# Designing a minibinder against a Campylobacter methyltransferase

The target is a class I SAM-dependent methyltransferase from Campylobacter concisus, possibly a single domain of it. The site consists mainly of β-strands, with adjoining loops and helices, and presents aliphatic and aromatic side chains alongside polar and charged ones.

Target sequence: MLEHAKQNAKQAGVDNINFIQKSWSDEEEVKDLPKHDIVIASRSLGLFDIKKLCKFAKKYVVMTSFLMDHPSLKDIWQDFLKGIKDENEAGLSDRRFGYNFIFNIAYDMGVNPNLKIIDTIFERDFASLEEAFSYFRFVGEIAPEKEEIYKENVKSYLTKTKSGFKFKRETRSYLIWWDVREMKFE

Starting binder, a 70-residue miniprotein: DDGERLSVRYVDNRFIIYIDGVPRATIPIPNPPPGALKILIIDLDDKSVEILVDVSIKNVDVVEVTVDVI

Co-folded model of the target and the binder:
């Protein structure tokens, strides 16, 4: 359930929104889902099954995610593990799996995709260094003897603020969309 | 977890996508269906949300919804 979306709708005085939550990867939950006028996939695993997205759209599919700019956010996650894990093991930004991948698949299905590159910001505020260290542990497992290396790597990307610490990266995203009614099938 | 804010609006036969409060894409959608546009949003955790935007009110802001997307 997207609690923030419900709260924002109520604060804006909007009452014509129906929030229904389903697990997209669970075929049983979505098998009876009707087609929607517009399907939007934002940084989701749906990027790897573009045909499924199109099946549920009447008019448009819209996809957006972070660009594989160097240094990407993924490169920074890898840098948190510098001196802890092999960089080849960390999962690298790969320009072959960005919007070019989506564009080619969609184009081969007969549509003419629209693409826009936009500036975005990834930022997080932390009340303490410990909050930041805890938050970034999603990058991988850190052996106890490597903890101080990890913490120094993370600290190098934080700026001190009046209320704590901030991680901020100005980056870019792609926004790609197409009219599914142009499809030549499958 | 706070993420990128995704907002949508339908006005003047245009579907407008906002990211962090800034309009980023305008998609023309003439002849909207009677009642509401159905928008399916799929986020990073593969969770989907259905949003119904009532388009029967001409030339006014219909819906602005912010969805946390990580």
């Amino acid at each position: 359930m997207l609690e923030h979306a419900k709260q924002n709708a109520k604060q804006a005085g909007v009452d014509n929104i129906n929030f229904i939550q389903k697990s997209w990867s669970d075929e049983e939950e979505v098998k009876d889902l009707p087609k929607h006028d517009i399907v939007i996939a934002s940084r989701s695993l749906g990027l790897f099954d573009i045909k499924k997205l199109c099946k549920f759209a009447k008019k448009y599919v819209v996809m957006t995610s972070f660009l594989m700019d160097h240094p990407s956010l993924k490169d920074i996650w890898q840098d948190f593990l510098k001196g802890i894990k092999d960089e080849n093991e960390a999962g690298l930004s790969d320009r072959r799996f960005g919007y070019n991948f989506i564009f080619n698949i969609a184009y081969d299905m007969g549509v003419n995709p629209n693409l826009k590159i936009i500036d975005t910001i990834f930022e997080r505020d932390f009340a303490s260094l410990e909050e930041a260290f805890s938050y970034f542990r999603f990058v991988g497992e850190i052996a106890p003897e490597k903890e101080e290396i990890y913490k120094e790597n993370v600290k190098s990307y934080l700026t001190k603020t009046k209320s704590g610490f901030k991680f901020k990266r100005e980056t870019r995203s792609y926004l790609i969309w197409w009219d599914v009614r142009e499809m030549k099938f499958e | 977890d706070d993420g990128e804010r995704l907002s949508v609006r339908y006005v003047d036969n245009r579907f407008i996508i906002y990211i962090d409060g800034v309009p980023r894409a305008t998609i023309p959608i003439p002849n909207p269906p009677p009642g509401a546009l159905k928008i399916l949003i799929i986020d990073l955790d593969d969770k989907s949300v259905e949003i119904l935007v009532d388009v029967s009110i001409k030339n006014v802001d219909v819906v602005e919804v912010t969805v946390d997307v990580i």

The structures and the effect of every mutation come from computed predictions, not measurements. Each variant is built from the incumbent, the best design so far, and compared with it. All mutations are in the binder.

## The binder's later strands

Problem: What does p.Ser56Asp do in strand 5?

Solution: It brings a large predicted loss. Binder Ser56 has no steady contact with the target, yet with aspartate the binder cannot be placed reliably. The new charge may be unwelcome, but the contacts offer no explanation.

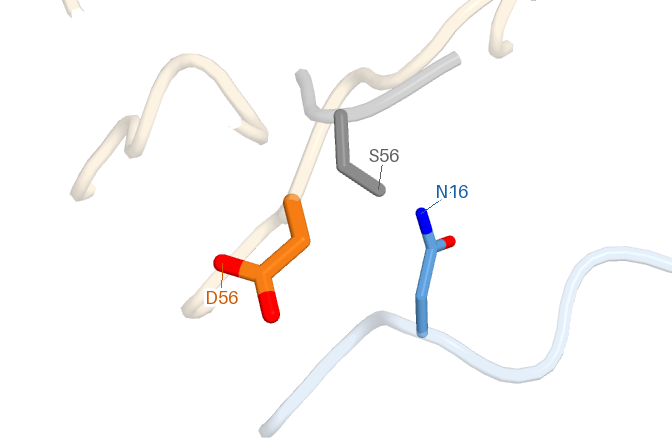
The p.Ser56Asp variant laid onto the earlier pose near target Asn16, with the old side chain gray, the new one orange and the target blue. Dashes in these pictures mark polar contacts in a single prediction; the text goes by what most predictions agree on, which may be fewer bonds.

Problem: How do p.Leu37Ile in strand 4 and p.Val62Ile in strand 6 fare together?

Solution: The predicted loss is large. Binder Leu37 rests against target Asp37, while binder Val62 has no lasting partner. Both mutations look conservative, but the binding mode becomes uncertain, and neither can be blamed individually.

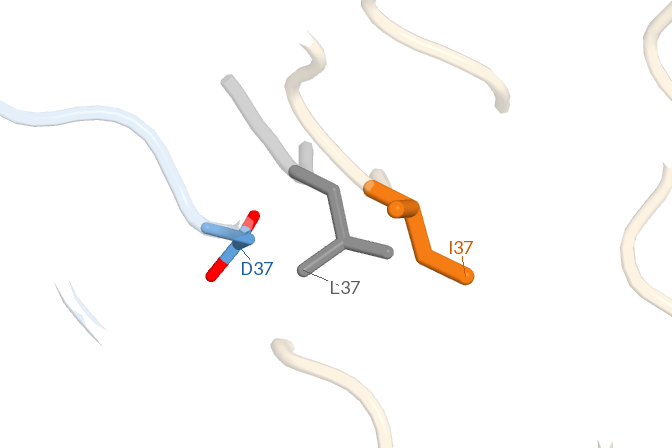
The p.Leu37Ile mutation beside target Asp37.

Problem: What follows from p.Lys38Arg in strand 4 with p.Asp68Gln in the C-terminal loop?

Solution: The prediction is essentially unchanged, so the incumbent stays. Like lysine, binder Arg38 lies against target His36 and makes backbone hydrogen bonds with target Asp37 and Ile38. Binder Gln68 gives up the aspartate's hydrogen bond to target His4, which appears dispensable in this combination.

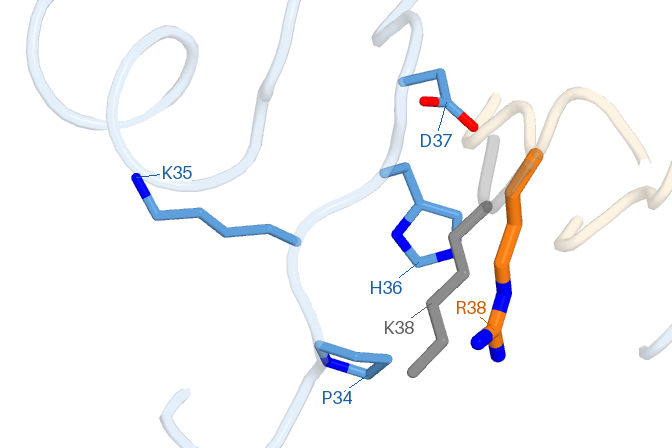
The p.Lys38Arg mutation with target Pro34, Lys35, His36 and Asp37.

## The hydrophobic face and its margins

Problem: What is the effect of p.Ile27Val in strand 3?

Solution: A predicted loss results. Binder Ile27 sits against the rings of target Tyr60 and Trp177. Valine is one carbon smaller and may fill that space less well; the model no longer settles on a convincing complex.

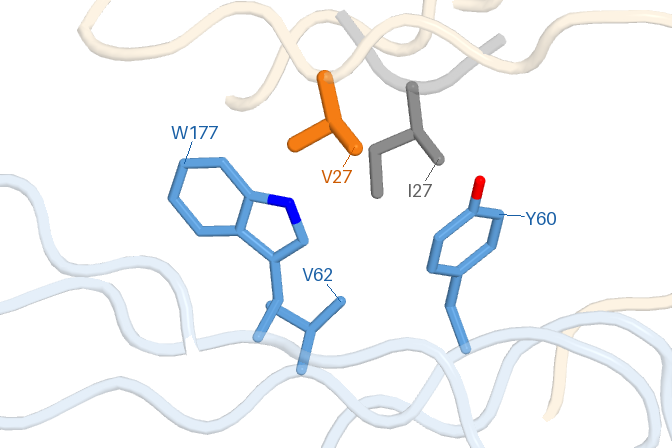
The p.Ile27Val mutation among target Tyr60, Val62 and Trp177.

Problem: How does p.Leu6Tyr fare in strand 1?

Solution: The model predicts a loss. Binder Leu6 only grazes target Ile40, and the tyrosine variant has no dependable placement. A bulky ring with a hydroxyl may fit poorly here, though so faint a contact is weak evidence.

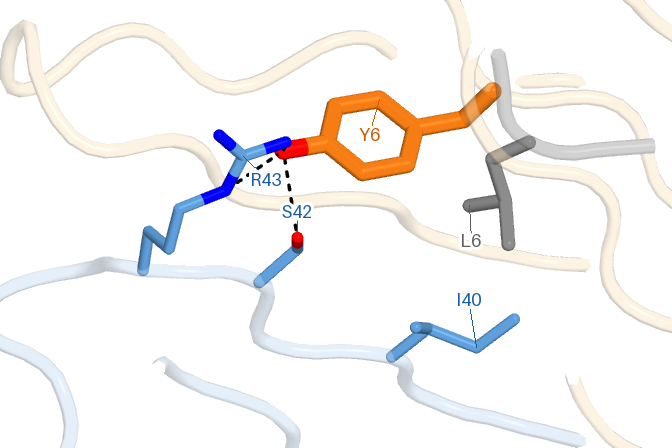
The p.Leu6Tyr mutation near target Ile40, Ser42 and Arg43.

Problem: What happens with p.Leu52Gln in strand 5?

Solution: This is a predicted loss. Binder Leu52 lies against target Asn18. Glutamine could in principle hydrogen-bond to that amide, but no clear binding arrangement emerges, suggesting that leucine's nonpolar surface serves better even beside a polar neighbour.

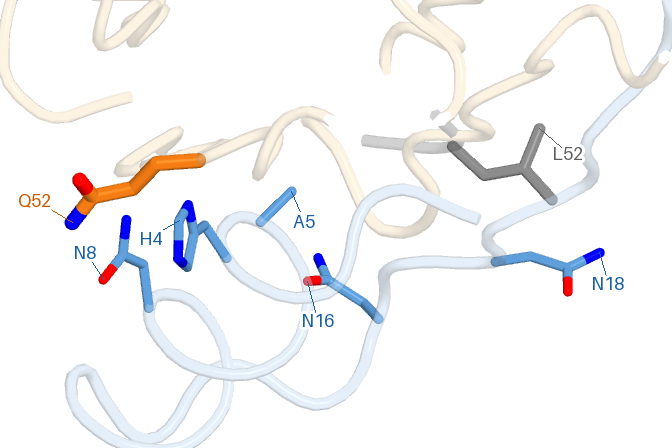
The p.Leu52Gln variant laid onto the earlier pose, near target Asn8, Asn16 and Asn18.

Problem: What does p.Ile17Ala do in strand 2?

Solution: It causes a large predicted loss. Binder Ile17 makes a hydrophobic contact with target Val62. Cutting it back to a methyl group probably leaves a cavity, and the binder's position becomes uncertain.

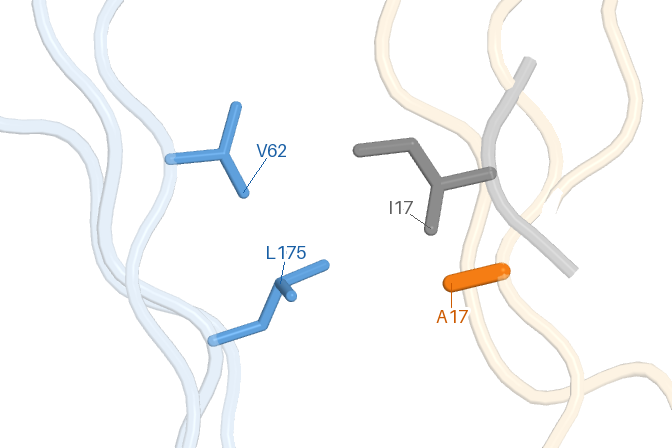
The p.Ile17Ala mutation with target Val62 and Leu175.

Problem: How does p.Ile27Leu fare in strand 3?

Solution: It yields a large predicted gain and becomes the incumbent. Binder Leu27 meets the same target rings as isoleucine, Tyr60 and Trp177. Nearby, binder Asp20 gains a hydrogen bond to target Thr120 and the backbone of binder Pro28 gains one to target Tyr60, while binder Ala25 leaves target Leu175.

Isoleucine and valine both branch next to the backbone. Leucine branches farther out, which may let it fit the rings while its neighbours settle into better positions.

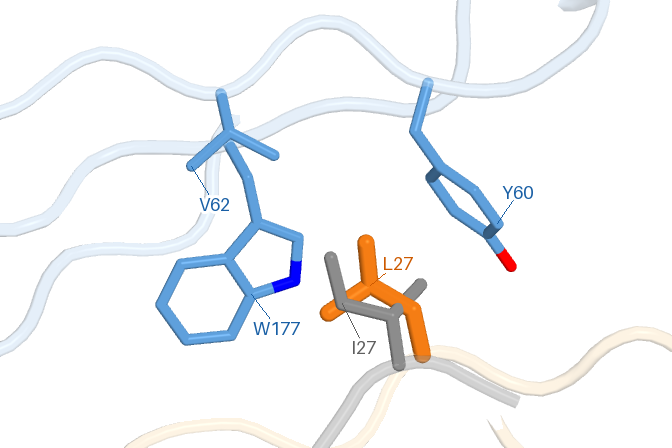
The p.Ile27Leu mutation among target Tyr60, Val62 and Trp177.

## The central strand pairing and its neighbours

Problem: What follows from p.Lys38Leu in strand 4?

Solution: The outcome is a large predicted loss. Binder Lys38 contacts target His36 and pairs its backbone with target Asp37 and Ile38. Leucine has the same backbone groups, yet gives no trustworthy complex. Since arginine is tolerated in an earlier variant, a long, positive side chain probably suits this spot beside the target's aspartate.

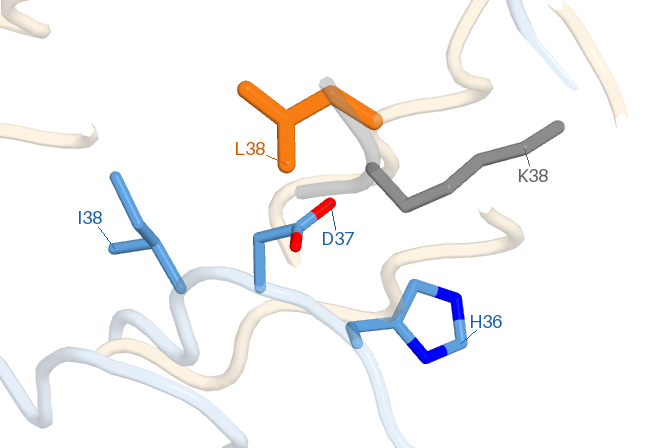
The p.Lys38Leu variant laid onto the earlier pose, with target His36, Asp37 and Ile38.

Problem: What is the effect of p.Phe15Asp in strand 2?

Solution: A large loss is predicted. Binder Phe15 covers target Ile38 and Ile40, whereas the aspartate variant finds no reliable position. Burying a carboxylate against two isoleucines would strip away its water without supplying a polar partner, a likely cause.

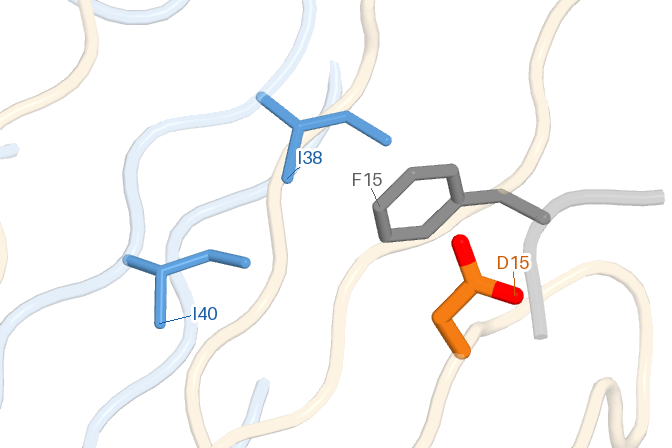
The p.Phe15Asp mutation facing target Ile38 and Ile40.

Problem: How does p.Ile41Gly fare in strand 4?

Solution: It suffers a large predicted loss. Binder Ile41 presses against target Ile40; with glycine, the binder docks differently and this residue only brushes target His36 and Ile38. Glycine both removes the hydrophobic contact and favors β-structure less, so it plausibly loosens the pairing strand.

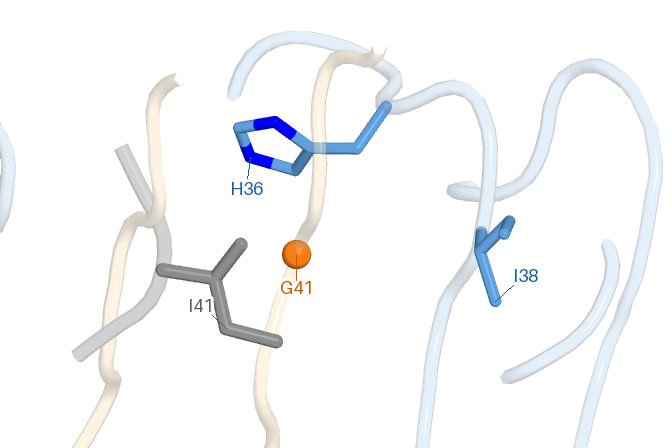
The p.Ile41Gly mutation with target His36 and Ile38, the old binder laid onto the new pose.

Problem: What does p.Asn31Ala do in the loop after strand 3?

Solution: The result is a predicted loss. Binder Asn31 just reaches target Lys59, and alanine keeps no steady contact. So marginal an interaction hardly explains the outcome; asparagine may instead help shape the loop.

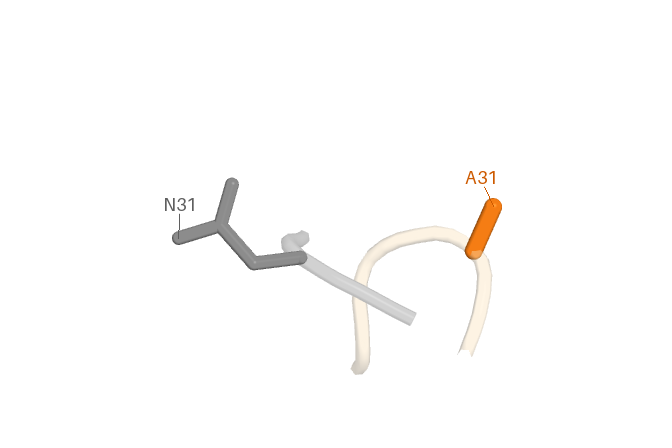
The p.Asn31Ala mutation, with the old binder laid onto the new pose and no target residue close enough to draw.

Problem: What happens with p.Leu44Arg in strand 4?

Solution: The prediction stays about level, and the incumbent remains. Binder Leu44 contacts target Trp24 and Leu45 and pairs its backbone with target Ser42; arginine only skims target Ser42, Arg43 and Ser44.

Elsewhere, binder Val8, Phe15 and Ile17 pick up target Ile40, Asp37 and Leu175, respectively. Binder Phe15 and Ile39 lose target Ile40, and binder Ile17 loses target Val62. These exchanges may roughly cancel.

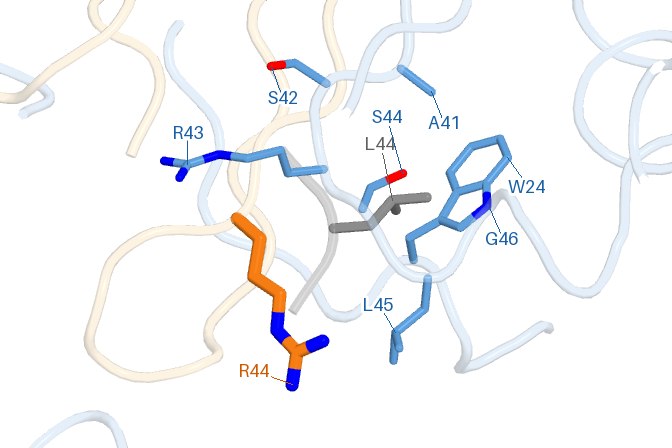
The p.Leu44Arg mutation near target Trp24, Ser42, Arg43, Ser44 and Leu45.

## The flanking strands and chain ends

Problem: How do p.Asp1Ser at the N-terminus and p.Ile51Phe in strand 5 fare together?

Solution: The pair brings a predicted gain, and both enter the incumbent. Binder Ser1 lightly touches target Glu123 and Arg124, where aspartate has no steady contact. Binder residue 51 trades target Phe19 for target Leu2. Removing a negative charge near a glutamate could help, as could a larger hydrophobic side chain, but their contributions cannot be separated.

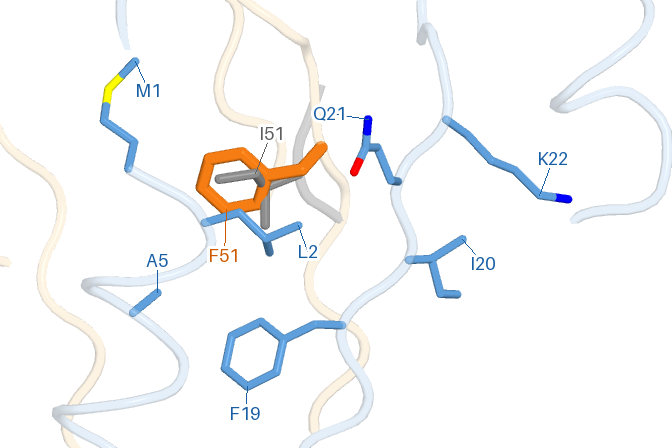
The p.Ile51Phe mutation near target Met1, Leu2, Ala5 and Phe19.

Problem: What follows from p.Val8Glu in strand 1 with p.Leu37Lys in strand 4?

Solution: Together they produce a large predicted loss. Binder Val8 grazes target Ile40 and binder Leu37 rests on target Asp37; after mutation, the placement is unresolved. Lysine might have formed a salt bridge with that aspartate, but both mutations replace a hydrophobic side chain with a charged one, and either could be responsible.

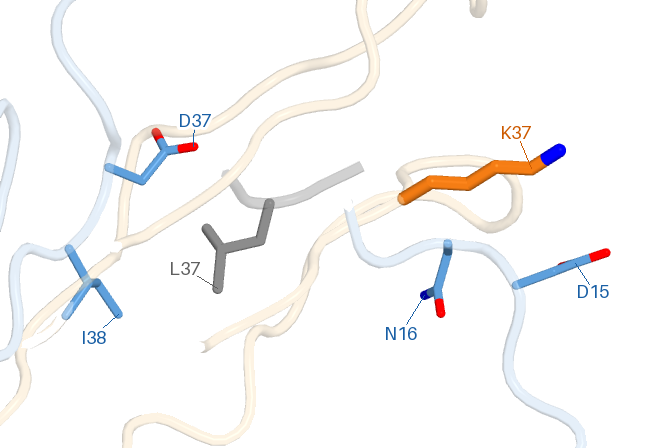
The p.Leu37Lys mutation near target Asp37 and Ile38, with the variant laid onto the earlier pose.

Problem: What is the effect of p.Glu64Asp in strand 6?

Solution: It gives a predicted gain and joins the incumbent. Neither acid makes steady contact with the target. Binder Glu50 gains a contact with target Leu45, while binder Leu40 loses one with target Val39. The effect seems indirect, and these contacts leave its cause unclear.

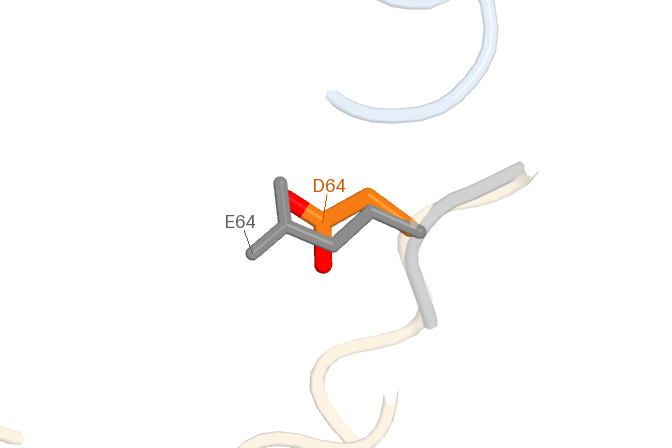
The p.Glu64Asp mutation, with no target residue close enough to draw.

Problem: How does p.Phe15Leu fare in strand 2?

Solution: There is no appreciable predicted change, so phenylalanine stays. Binder Leu15 keeps the contact with target Ile38 but drops the one with target Ile40. Set beside the aspartate result, this suggests that hydrophobicity matters more here than an aromatic ring.

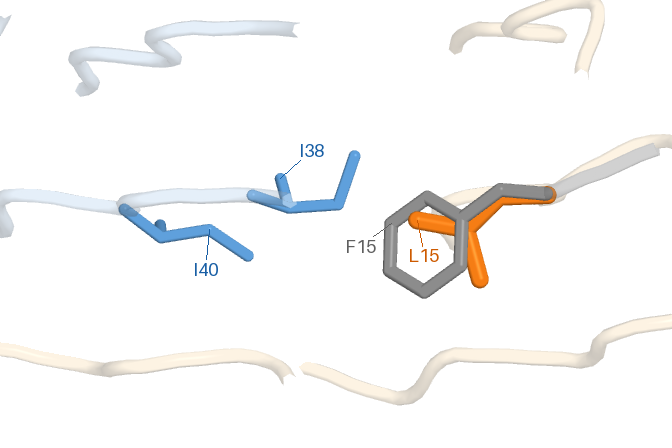
The p.Phe15Leu mutation facing target Ile38 and Ile40.

Problem: What do the loop mutations p.Asn59Asp and p.Asp68His do together?

Solution: The predicted effect is about neutral, and neither is kept. Binder residue 59 has no steady partner either way. Binder Asp68 now forms salt bridges with target Arg43 and Arg124; histidine instead touches target Met1 and hydrogen-bonds to Arg124 and, through a backbone bond, to Arg43. Binder Val69 also gains target Phe66 and Phe122, and binder Ile70 gains target Phe138, perhaps offsetting the lost salt bridges.

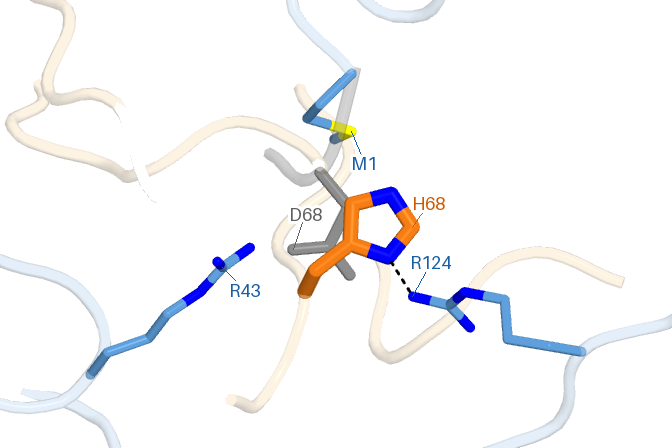
The p.Asp68His mutation with target Met1, Arg43 and Arg124, the old binder laid onto the new pose.

## The interface as a whole

The best design carries p.Asp1Ser, p.Ile27Leu, p.Ile51Phe and p.Glu64Asp. It shows a large predicted gain over the start, and its interface is modelled with confidence.

Final sequence: SDGERLSVRYVDNRFIIYIDGVPRATLPIPNPPPGALKILIIDLDDKSVEFLVDVSIKNVDVVDVTVDVI

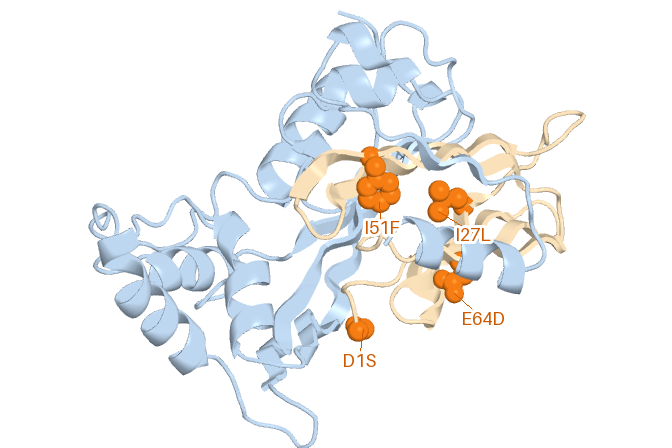
The final complex, with the target pale blue, the binder pale orange and side chains that differ from the start as orange spheres.

The predictions favor a binder that pairs β-strands with this target. In the final model, binder residues 38, 40 and 42 make backbone hydrogen bonds along target Asp37 to Ser42. Binder residues 52, 54 and 56 pair with target Ile20, Asn18 and Asn16, a shift in register from the start.

Hydrophobic side chains support this framework. The favored binder residues are phenylalanine or leucine at 15 against target Ile38, isoleucine at 17 against target Val62, and isoleucine at 41 against target Ile40. The largest predicted gain comes from leucine at binder position 27, against target Tyr60 and Trp177. At the margins, the predictions favor lysine or arginine at binder position 38, leucine at 6 and 52, asparagine at 31, serine at 56 and aspartate at 64. Binder positions 44 and 68 appear more tolerant.

The predictions argue against sharply shrinking binder residues 17 or 41, shortening 27, placing an acid at 15 or 56, or putting leucine at 38. They also suggest caution at binder Leu37, although it is only ever changed alongside another residue.